# Minibinder substitutions against a putative phosphotransferase system enzyme IICB component

The target was a putative phosphotransferase system enzyme IICB component from Pseudomonadota.

Target sequence: MTENIIGLHASLFDDDSGAPITHFVIAQYTIRTLNSPGSQAVLQGYVSQSAFQAGKRPLTSRVIDVPLVPPGGDVVQWLYELTPTVEGTDLYGSVPVTASV

Starting binder: NNGGYLTDEERFDRDMRMFDYIKAEAEGIKDGRIRRELLREEKEVRALYIRLIDEGKKREAAVAANAVHYKVELAQ

The predicted pose of the binder on its target:
């Protein structure tokens, strides 16, 4: 069956509580086709995948700028694939979390 | 934290805290065989991470660290 990326696993810590923030989900994105073409993904961070699935509130968010326009197809999957490659960000090197669809 | 951008030194410091966290989580695993294996793996991956950083292989280092964290999380 087809595996889809449903989030990114990373290892951040909440400054206030010290709790881990380990599961990031794309909440929205923007594609700019003119005037500095590129993409921007907004990811919400949860203490865990279980917390996200239970409908808990996110602890943080990240805005990731990808200096590419998607080539077509599933934009969200493409952004999950590219986000771990954006050097300098908290999500650099994050690990895709997959599920069967 | 604004936008989540880190200097190389800030990222290294965070990742060392992550390895300390991973070790503590692995120490809580009830299956002794799995616990010992993951504690060994954390130690090995921490050393690999440092070597990769010294070699300028920042992406490989980040991936290795996050991968072992995920593995420990799944074993709980």
């Amino acid at each position: 069956m087809t595996e889809n990326i449903i989030g990114l696993h990373a290892s951040l810590f909440d400054d206030d509580s010290g709790a881990p923030i380990t599961h990031f989900v794309i909440a929205q994105y923007t594609i700019r086709t003119l005037n500095s073409p590129g993409s921007q993904a907004v990811l919400q961070g949860y203490v865990s995948q279980s917390a996200f699935q239970a409908g808990k509130r996110p602890l943080t968010s990240r805005v990731i700028d990808v200096p590419l326009v998607p080539p077509g197809g599933d934009v969200v999957q493409w952004l999950y694939e590219l986000t771990p490659t954006v050097e300098g960000t908290d999500l650099y090197g994050s690990v895709p979390v997959t599920a069967s669809v | 934290n604004n936008g989540g951008y880190l200097t190389d030194e800030e990222r290294f410091d965070r990742d060392m805290r992550m390895f300390d966290y991973i070790k503590a989580e692995a120490e809580g695993i009830k299956d002794g065989r799995i616990r010992r294996e993951l504690l060994r793996e954390e130690k090995e991956v921490r050393a690999l991470y440092i070597r990769l950083i010294d070699e300028g292989k920042k992406r490989e280092a980040a991936v290795a660290a996050n991968a072992v964290h995920y593995k420990v999380e799944l074993a709980q």

Nothing here was measured: the structures were computed, and each binding change reflects how a prediction model rated that variant's interface.

## Helix 3 and the target surface beneath it

The first candidate combined A62Q and V63A in the binder's helix 3, where A62 grazed target Y92 and G93 and V63 rested against that same glycine. Predicted binding was weaker than for the starting design, which remained the baseline. The binder could not be placed reliably, and neither substitution could be blamed separately.

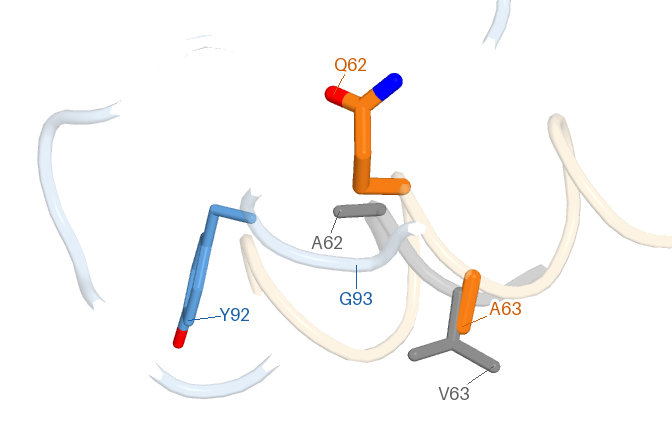
A62Q and V63A near target Y92 and G93, with old side chains in gray, new ones in orange and target residues in blue. Each close-up shows one of several predicted models, with close polar atoms joined by dashes; the text follows the consensus of the predictions, so the two can differ.

Farther along helix 3, E73K replaced a glutamate that hydrogen-bonded to target H9 and T22. The predicted effect was negative, and no dependable model of the complex emerged. A lysine side chain cannot accept hydrogen bonds as a carboxylate does, so it probably suited those partners poorly.

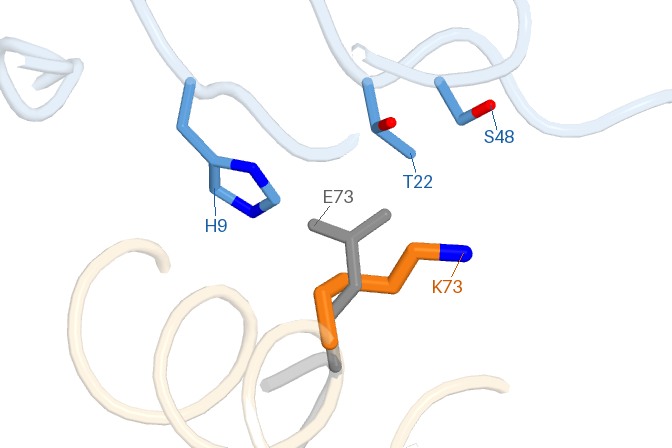
E73K beside target H9, T22 and S48.

Next came A67R, at a helix 3 alanine that only brushed target V95. Predicted binding was stronger, and this candidate became the baseline. The arginine lay against V95, suggesting that its long aliphatic stem reached a hydrophobic surface that a methyl group could hardly cover.

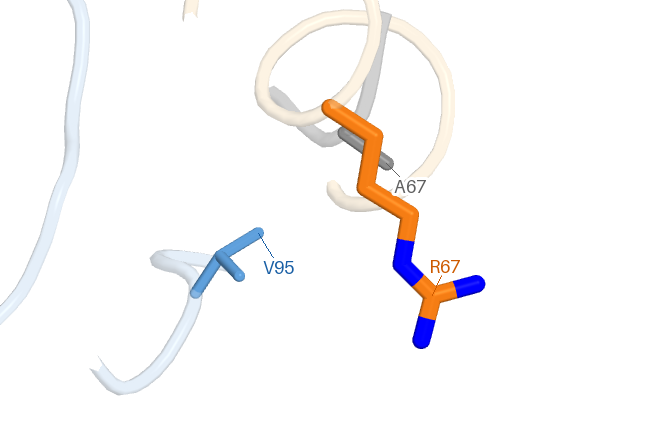
A67R beside target V95.

## Helix 1 and the N-terminal loop

In helix 1, E25M changed a residue with no persistent target contact. Predicted binding weakened, so the glutamate stayed. The binder's placement became uncertain, and the contacts offered no explanation.

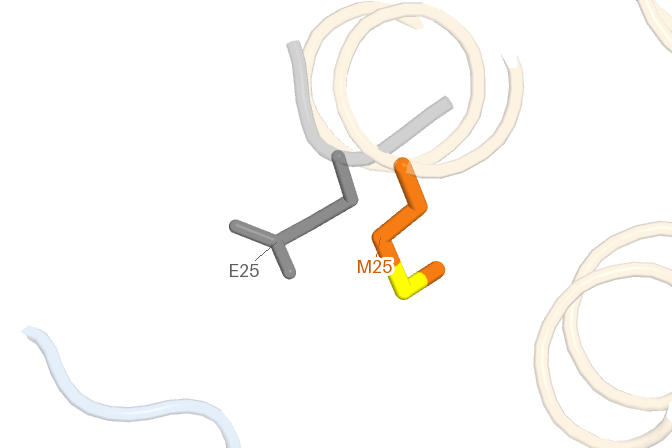
E25M, with no target residue close enough to draw.

Another candidate paired Y5R in the binder's N-terminal loop with R67M. Y5 had leaned on target T89, and R67 on target V95. Together they had a negative predicted effect and were dropped. M67 still covered V95, but R5 only skimmed target E87 and G88. Although binder N66 gained a hydrogen bond to the backbone of target S11, binder L6, R11 and R14 lost theirs to the backbone of target G88, Y92 and D90, respectively. A looser hold on that target loop may have been responsible, though neither substitution was isolated.

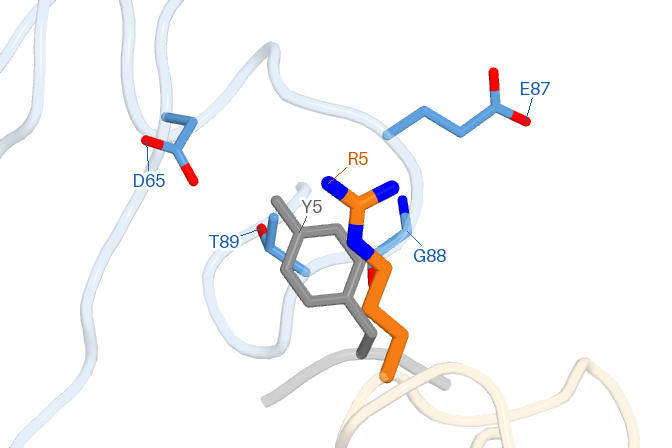
Y5R with target D65, E87, G88 and T89.

G4S, also in the binder's loop, came with R59F in helix 3. G4 had shared a main-chain hydrogen bond with target D90, while R59 sat against target T85 and Y92. The pair gave weaker predicted binding and was not kept. The modelled complex was too uncertain to show new contacts.

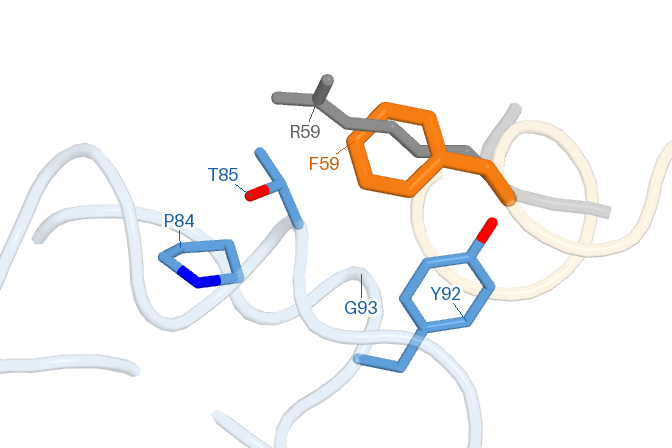
R59F, from the candidate also carrying G4S, near target P84, T85, Y92 and G93.

## Helix 3 between target Y92 and the H9–S11 stretch

R59F was then made alone, again replacing the arginine that lay on target T85 and Y92. Its predicted effect was negative, leaving A67R as the only retained substitution. No reliable arrangement was found, but phenylalanine apparently could not stand in for arginine in this background.

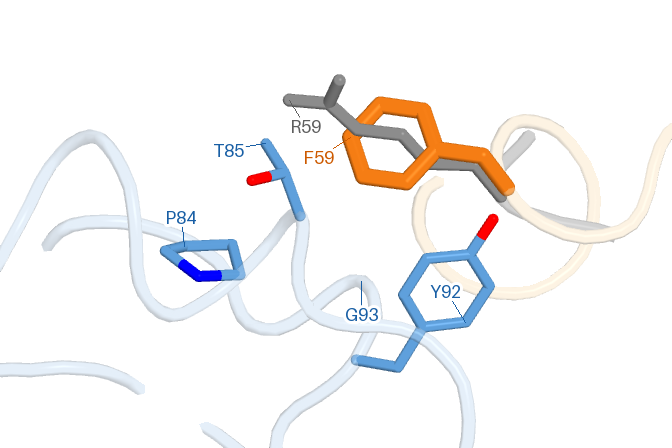
R59F alone, near target P84, T85, Y92 and G93.

The following candidate joined R59F to A65L, changing both the arginine on target T85 and Y92 and a helix 3 alanine that had no lasting target contact. Predicted binding was far stronger, and the baseline now carried R59F, A65L and A67R.

F59 settled on target Y92 and G93, and L65 reached target S11. Binder M18 picked up target L12, while binder N66 added contact with target A10 and a hydrogen bond to the S11 backbone. Meanwhile, the binder's loop gave up its main-chain bonds to target G88 and D90 and its contact with T89. Only A65L distinguished this candidate from the previous one, so leucine made the difference, at least alongside F59. It plausibly filled a gap beside S11 and helped seat its neighbors.

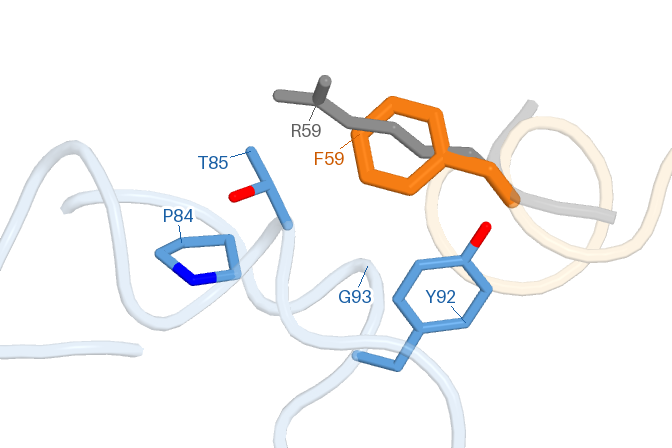
R59F, from the candidate also carrying A65L, near target P84, T85, Y92 and G93.

F59R and Y70E together removed the helix 3 rings that met target Y92 and G93 and target H9 and V97, respectively. The predicted effect was strongly negative, and the baseline stood. R59 returned to target T85 and Y92, E70 kept H9 but lost V97, and binder H69 lost a hydrogen bond to H9. A carboxylate near hydrophobic surface may have been costly, though this pair alone could not establish that.

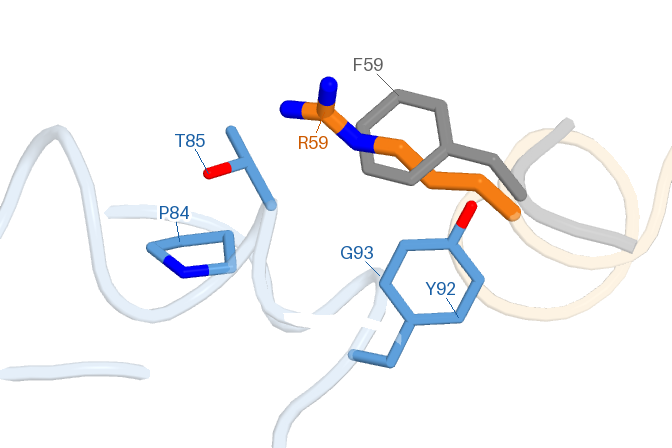
F59R, from the candidate also carrying Y70E, near target P84, T85, Y92 and G93.

A64V enlarged a helix 3 residue that made no consistent contact with the target. Predicted binding was essentially unchanged, and alanine was retained. Valine did not engage the target either, which likely explained the indifference.

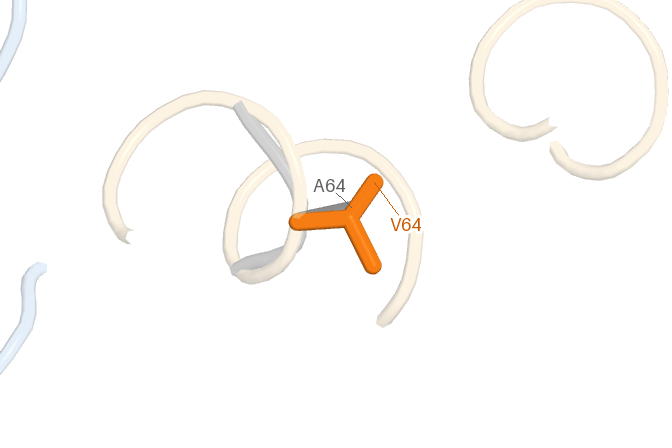
A64V, with no target residue near enough to show.

By itself, F59R exchanged the ring on target Y92 and G93 for the original arginine. The predicted effect was about neutral, so the baseline kept F59. Arginine lay against target T85 and Y92, apparently an equivalent arrangement once L65 was present. This pointed to Y70E as the damaging part of the earlier pair.

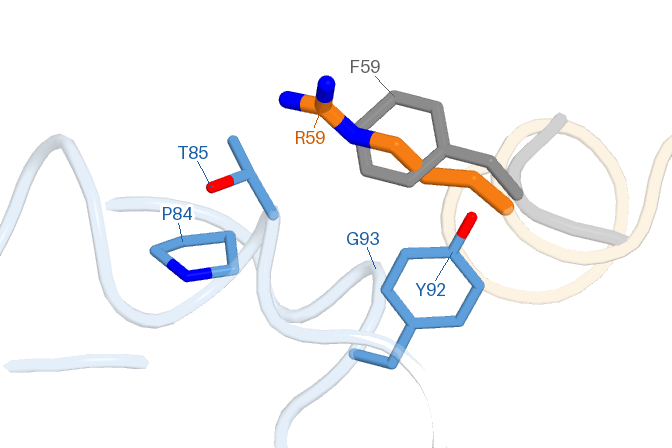
F59R alone, near target P84, T85, Y92 and G93.

N66S shortened a helix 3 asparagine that nestled against target A10 and V95 and hydrogen-bonded to the target's S11 side chain and S11 and G93 backbone. Predicted binding became much weaker, and N66 stayed. Serine preserved only the G93 bond. Binder R11 gained a hydrogen bond to the backbone of target T89, and binder K58 a salt bridge to target E87, but these did not compensate. Serine was probably too short to bridge the target's S11 and G93 loops.

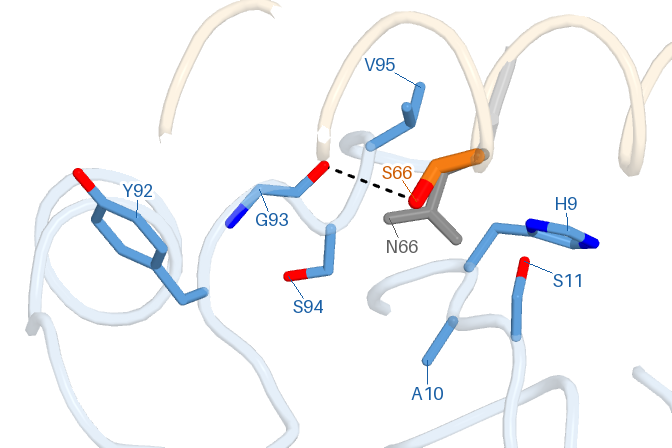
N66S among target H9, A10, S11, G93 and V95.

## The aromatic contacts of helices 1 and 3

Y21K in helix 1 was combined with F59I. Y21 had rested on target F13 and P20, and F59 on target Y92 and G93. This candidate had a large negative predicted effect and was set aside. The binder docked differently, with I59 against target I5 and P96 and K21 lacking a stable partner. Losing both rings may have undermined the earlier orientation.

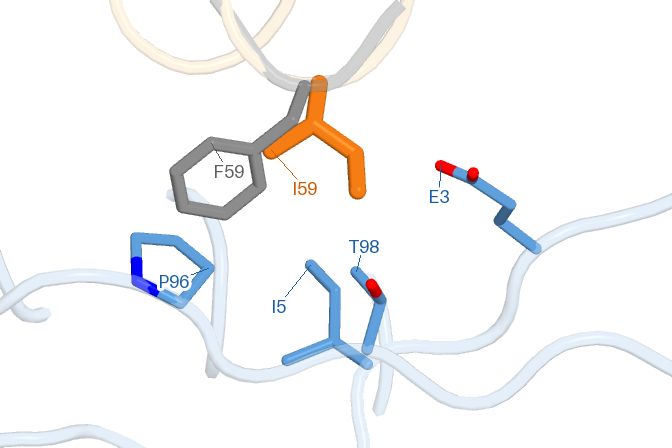
F59I near target E3, I5, P96 and T98, with the old binder overlaid on the new placement.

F59I alone replaced the ring over target Y92 and G93 while leaving binder Y21 intact. Predicted binding was far weaker than the baseline's, so the previous result could not be pinned on Y21K. Isoleucine touched Y92 but not G93. Its short, β-branched shape perhaps covered this patch less well than phenylalanine or arginine.

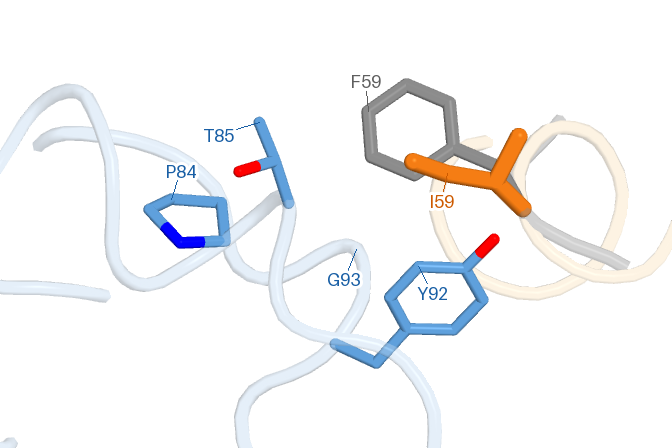
F59I alone, near target P84, T85, Y92 and G93.

With Y70Q, an amide replaced the ring lying on target H9 and V97. There was little change in predicted binding, and Y70 was kept. Like glutamate earlier, glutamine held on to H9 alone, and binder H69 lost its hydrogen bond to that histidine. Those losses therefore seemed tolerable, making charge the likelier problem with Y70E.

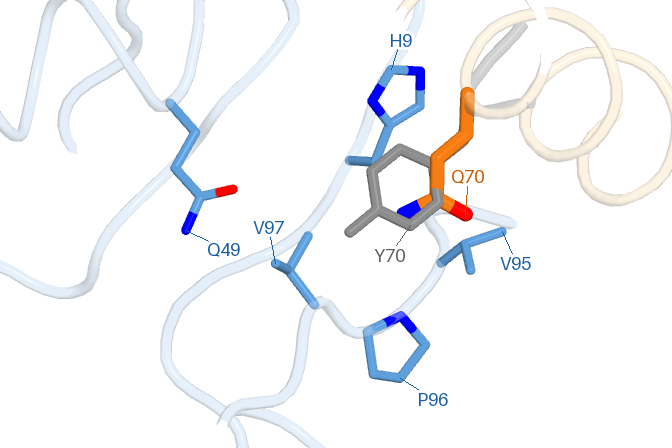
Y70Q with target H9, Q49, V95, P96 and V97.

F59Q put the same amide where phenylalanine met target Y92 and G93. Here the predicted effect was negative, and the baseline held. Q59 contacted only Y92, and the bond between binder H69 and target H9 disappeared. Like isoleucine, glutamine reached neither target G93 nor T85, suggesting that Y92 alone gave too little support.

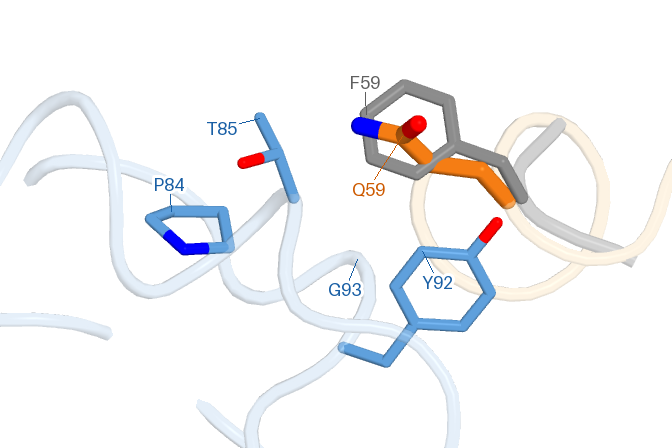
F59Q near target P84, T85, Y92 and G93.

F59M and Y70W jointly altered the residue on target Y92 and G93 and the one on target H9 and V97. Predicted binding weakened sharply, and neither was adopted. Both touched more of the target, M59 adding P84 and T85, and W70 adding V95, and binder R11, K58 and N66 gained polar contacts. However, binder L65 left target S11, N66 lost its bond to the S11 backbone, and H69 lost its bond to target H9. One or both substitutions may have shifted helix 3 away from S11.

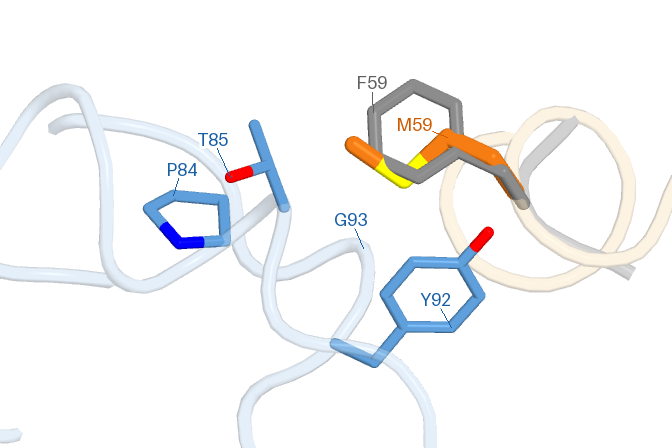
F59M, from the candidate also carrying Y70W, near target P84, T85, Y92 and G93.

## The side chains around target S11

N66T changed the asparagine that linked target S11 and G93 and touched target A10 and V95. The predicted effect was heavily negative, so asparagine remained. Threonine lay against target H9, S94 and V95 and kept the G93 bond, but lost A10 and S11. Binder H69 no longer rested on H9, although binder G4, Y5 and R11 regained contacts around target T89 and D90. As with serine, the short hydroxyl side chain seemed unable to reproduce the amide's bridge.

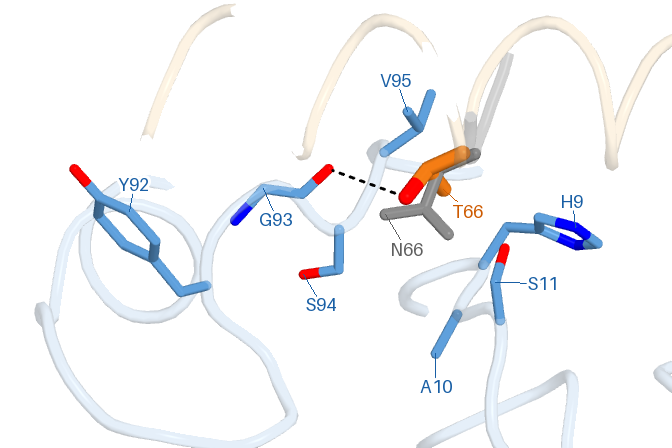
N66T among target H9, S11, G93, S94 and V95.

L65F introduced a ring where leucine sat against target S11. Much weaker predicted binding followed, and leucine was retained. F65 still touched S11, but binder N66 lost target A10 and binder H69 lost its hydrogen bond to target H9. The larger, more rigid side chain probably disturbed the fit of its neighbors.

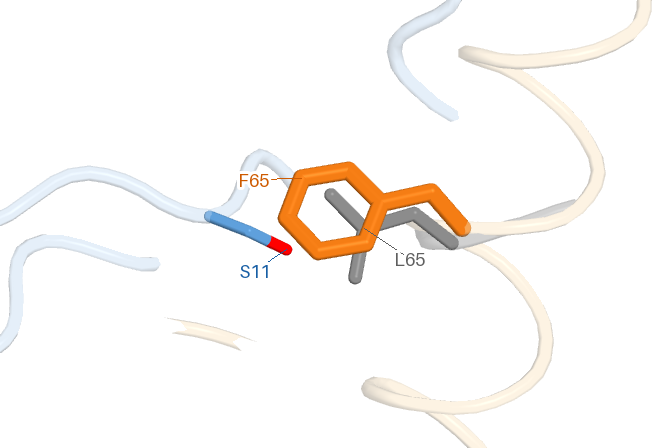
L65F beside target S11.

## The whole interface

The best design carried R59F, A65L and A67R. Its complex was modelled with confidence, and its predicted binding was far stronger than the starting binder's.

Final binder: NNGGYLTDEERFDRDMRMFDYIKAEAEGIKDGRIRRELLREEKEVRALYIRLIDEGKKFEAAVALNRVHYKVELAQ

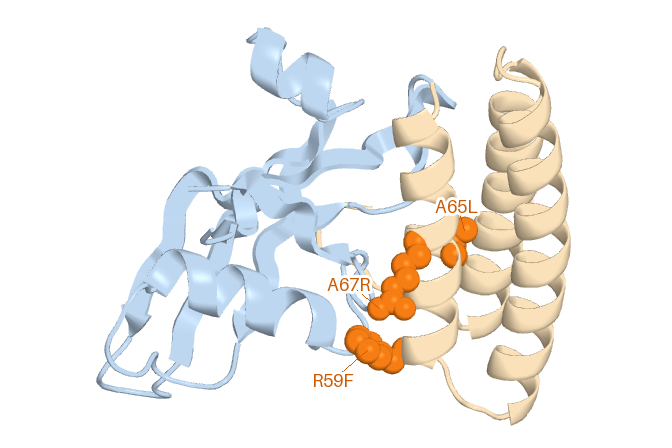
The final complex, with the target pale blue, the binder pale orange and the side chains from R59F, A65L and A67R as orange spheres.

The predictions favored a helix 3 fitted closely to the target's H9–S11 stretch and Y92–G93 loop. On the binder, that meant leucine at 65, asparagine at 66 to bridge those segments, and glutamate at 73 for target H9 and T22. With L65 present, position 59 accepted phenylalanine or arginine, and position 70 tyrosine or glutamine. Arginine was preferred to alanine at 67, although its V95 contact was not evident in the final complex. Binder Y5, V63 and H69, the M18 and Y21 patch on target F13, and the R14 salt bridge to target D90 completed the interface, but none was varied alone.

The predictions disfavored serine or threonine at binder position 66, phenylalanine at 65, isoleucine or glutamine at 59, lysine at 73, methionine at 25 and probably a negative charge at 70. Extra contacts elsewhere did not rescue predicted binding in candidates that loosened their hold on target S11.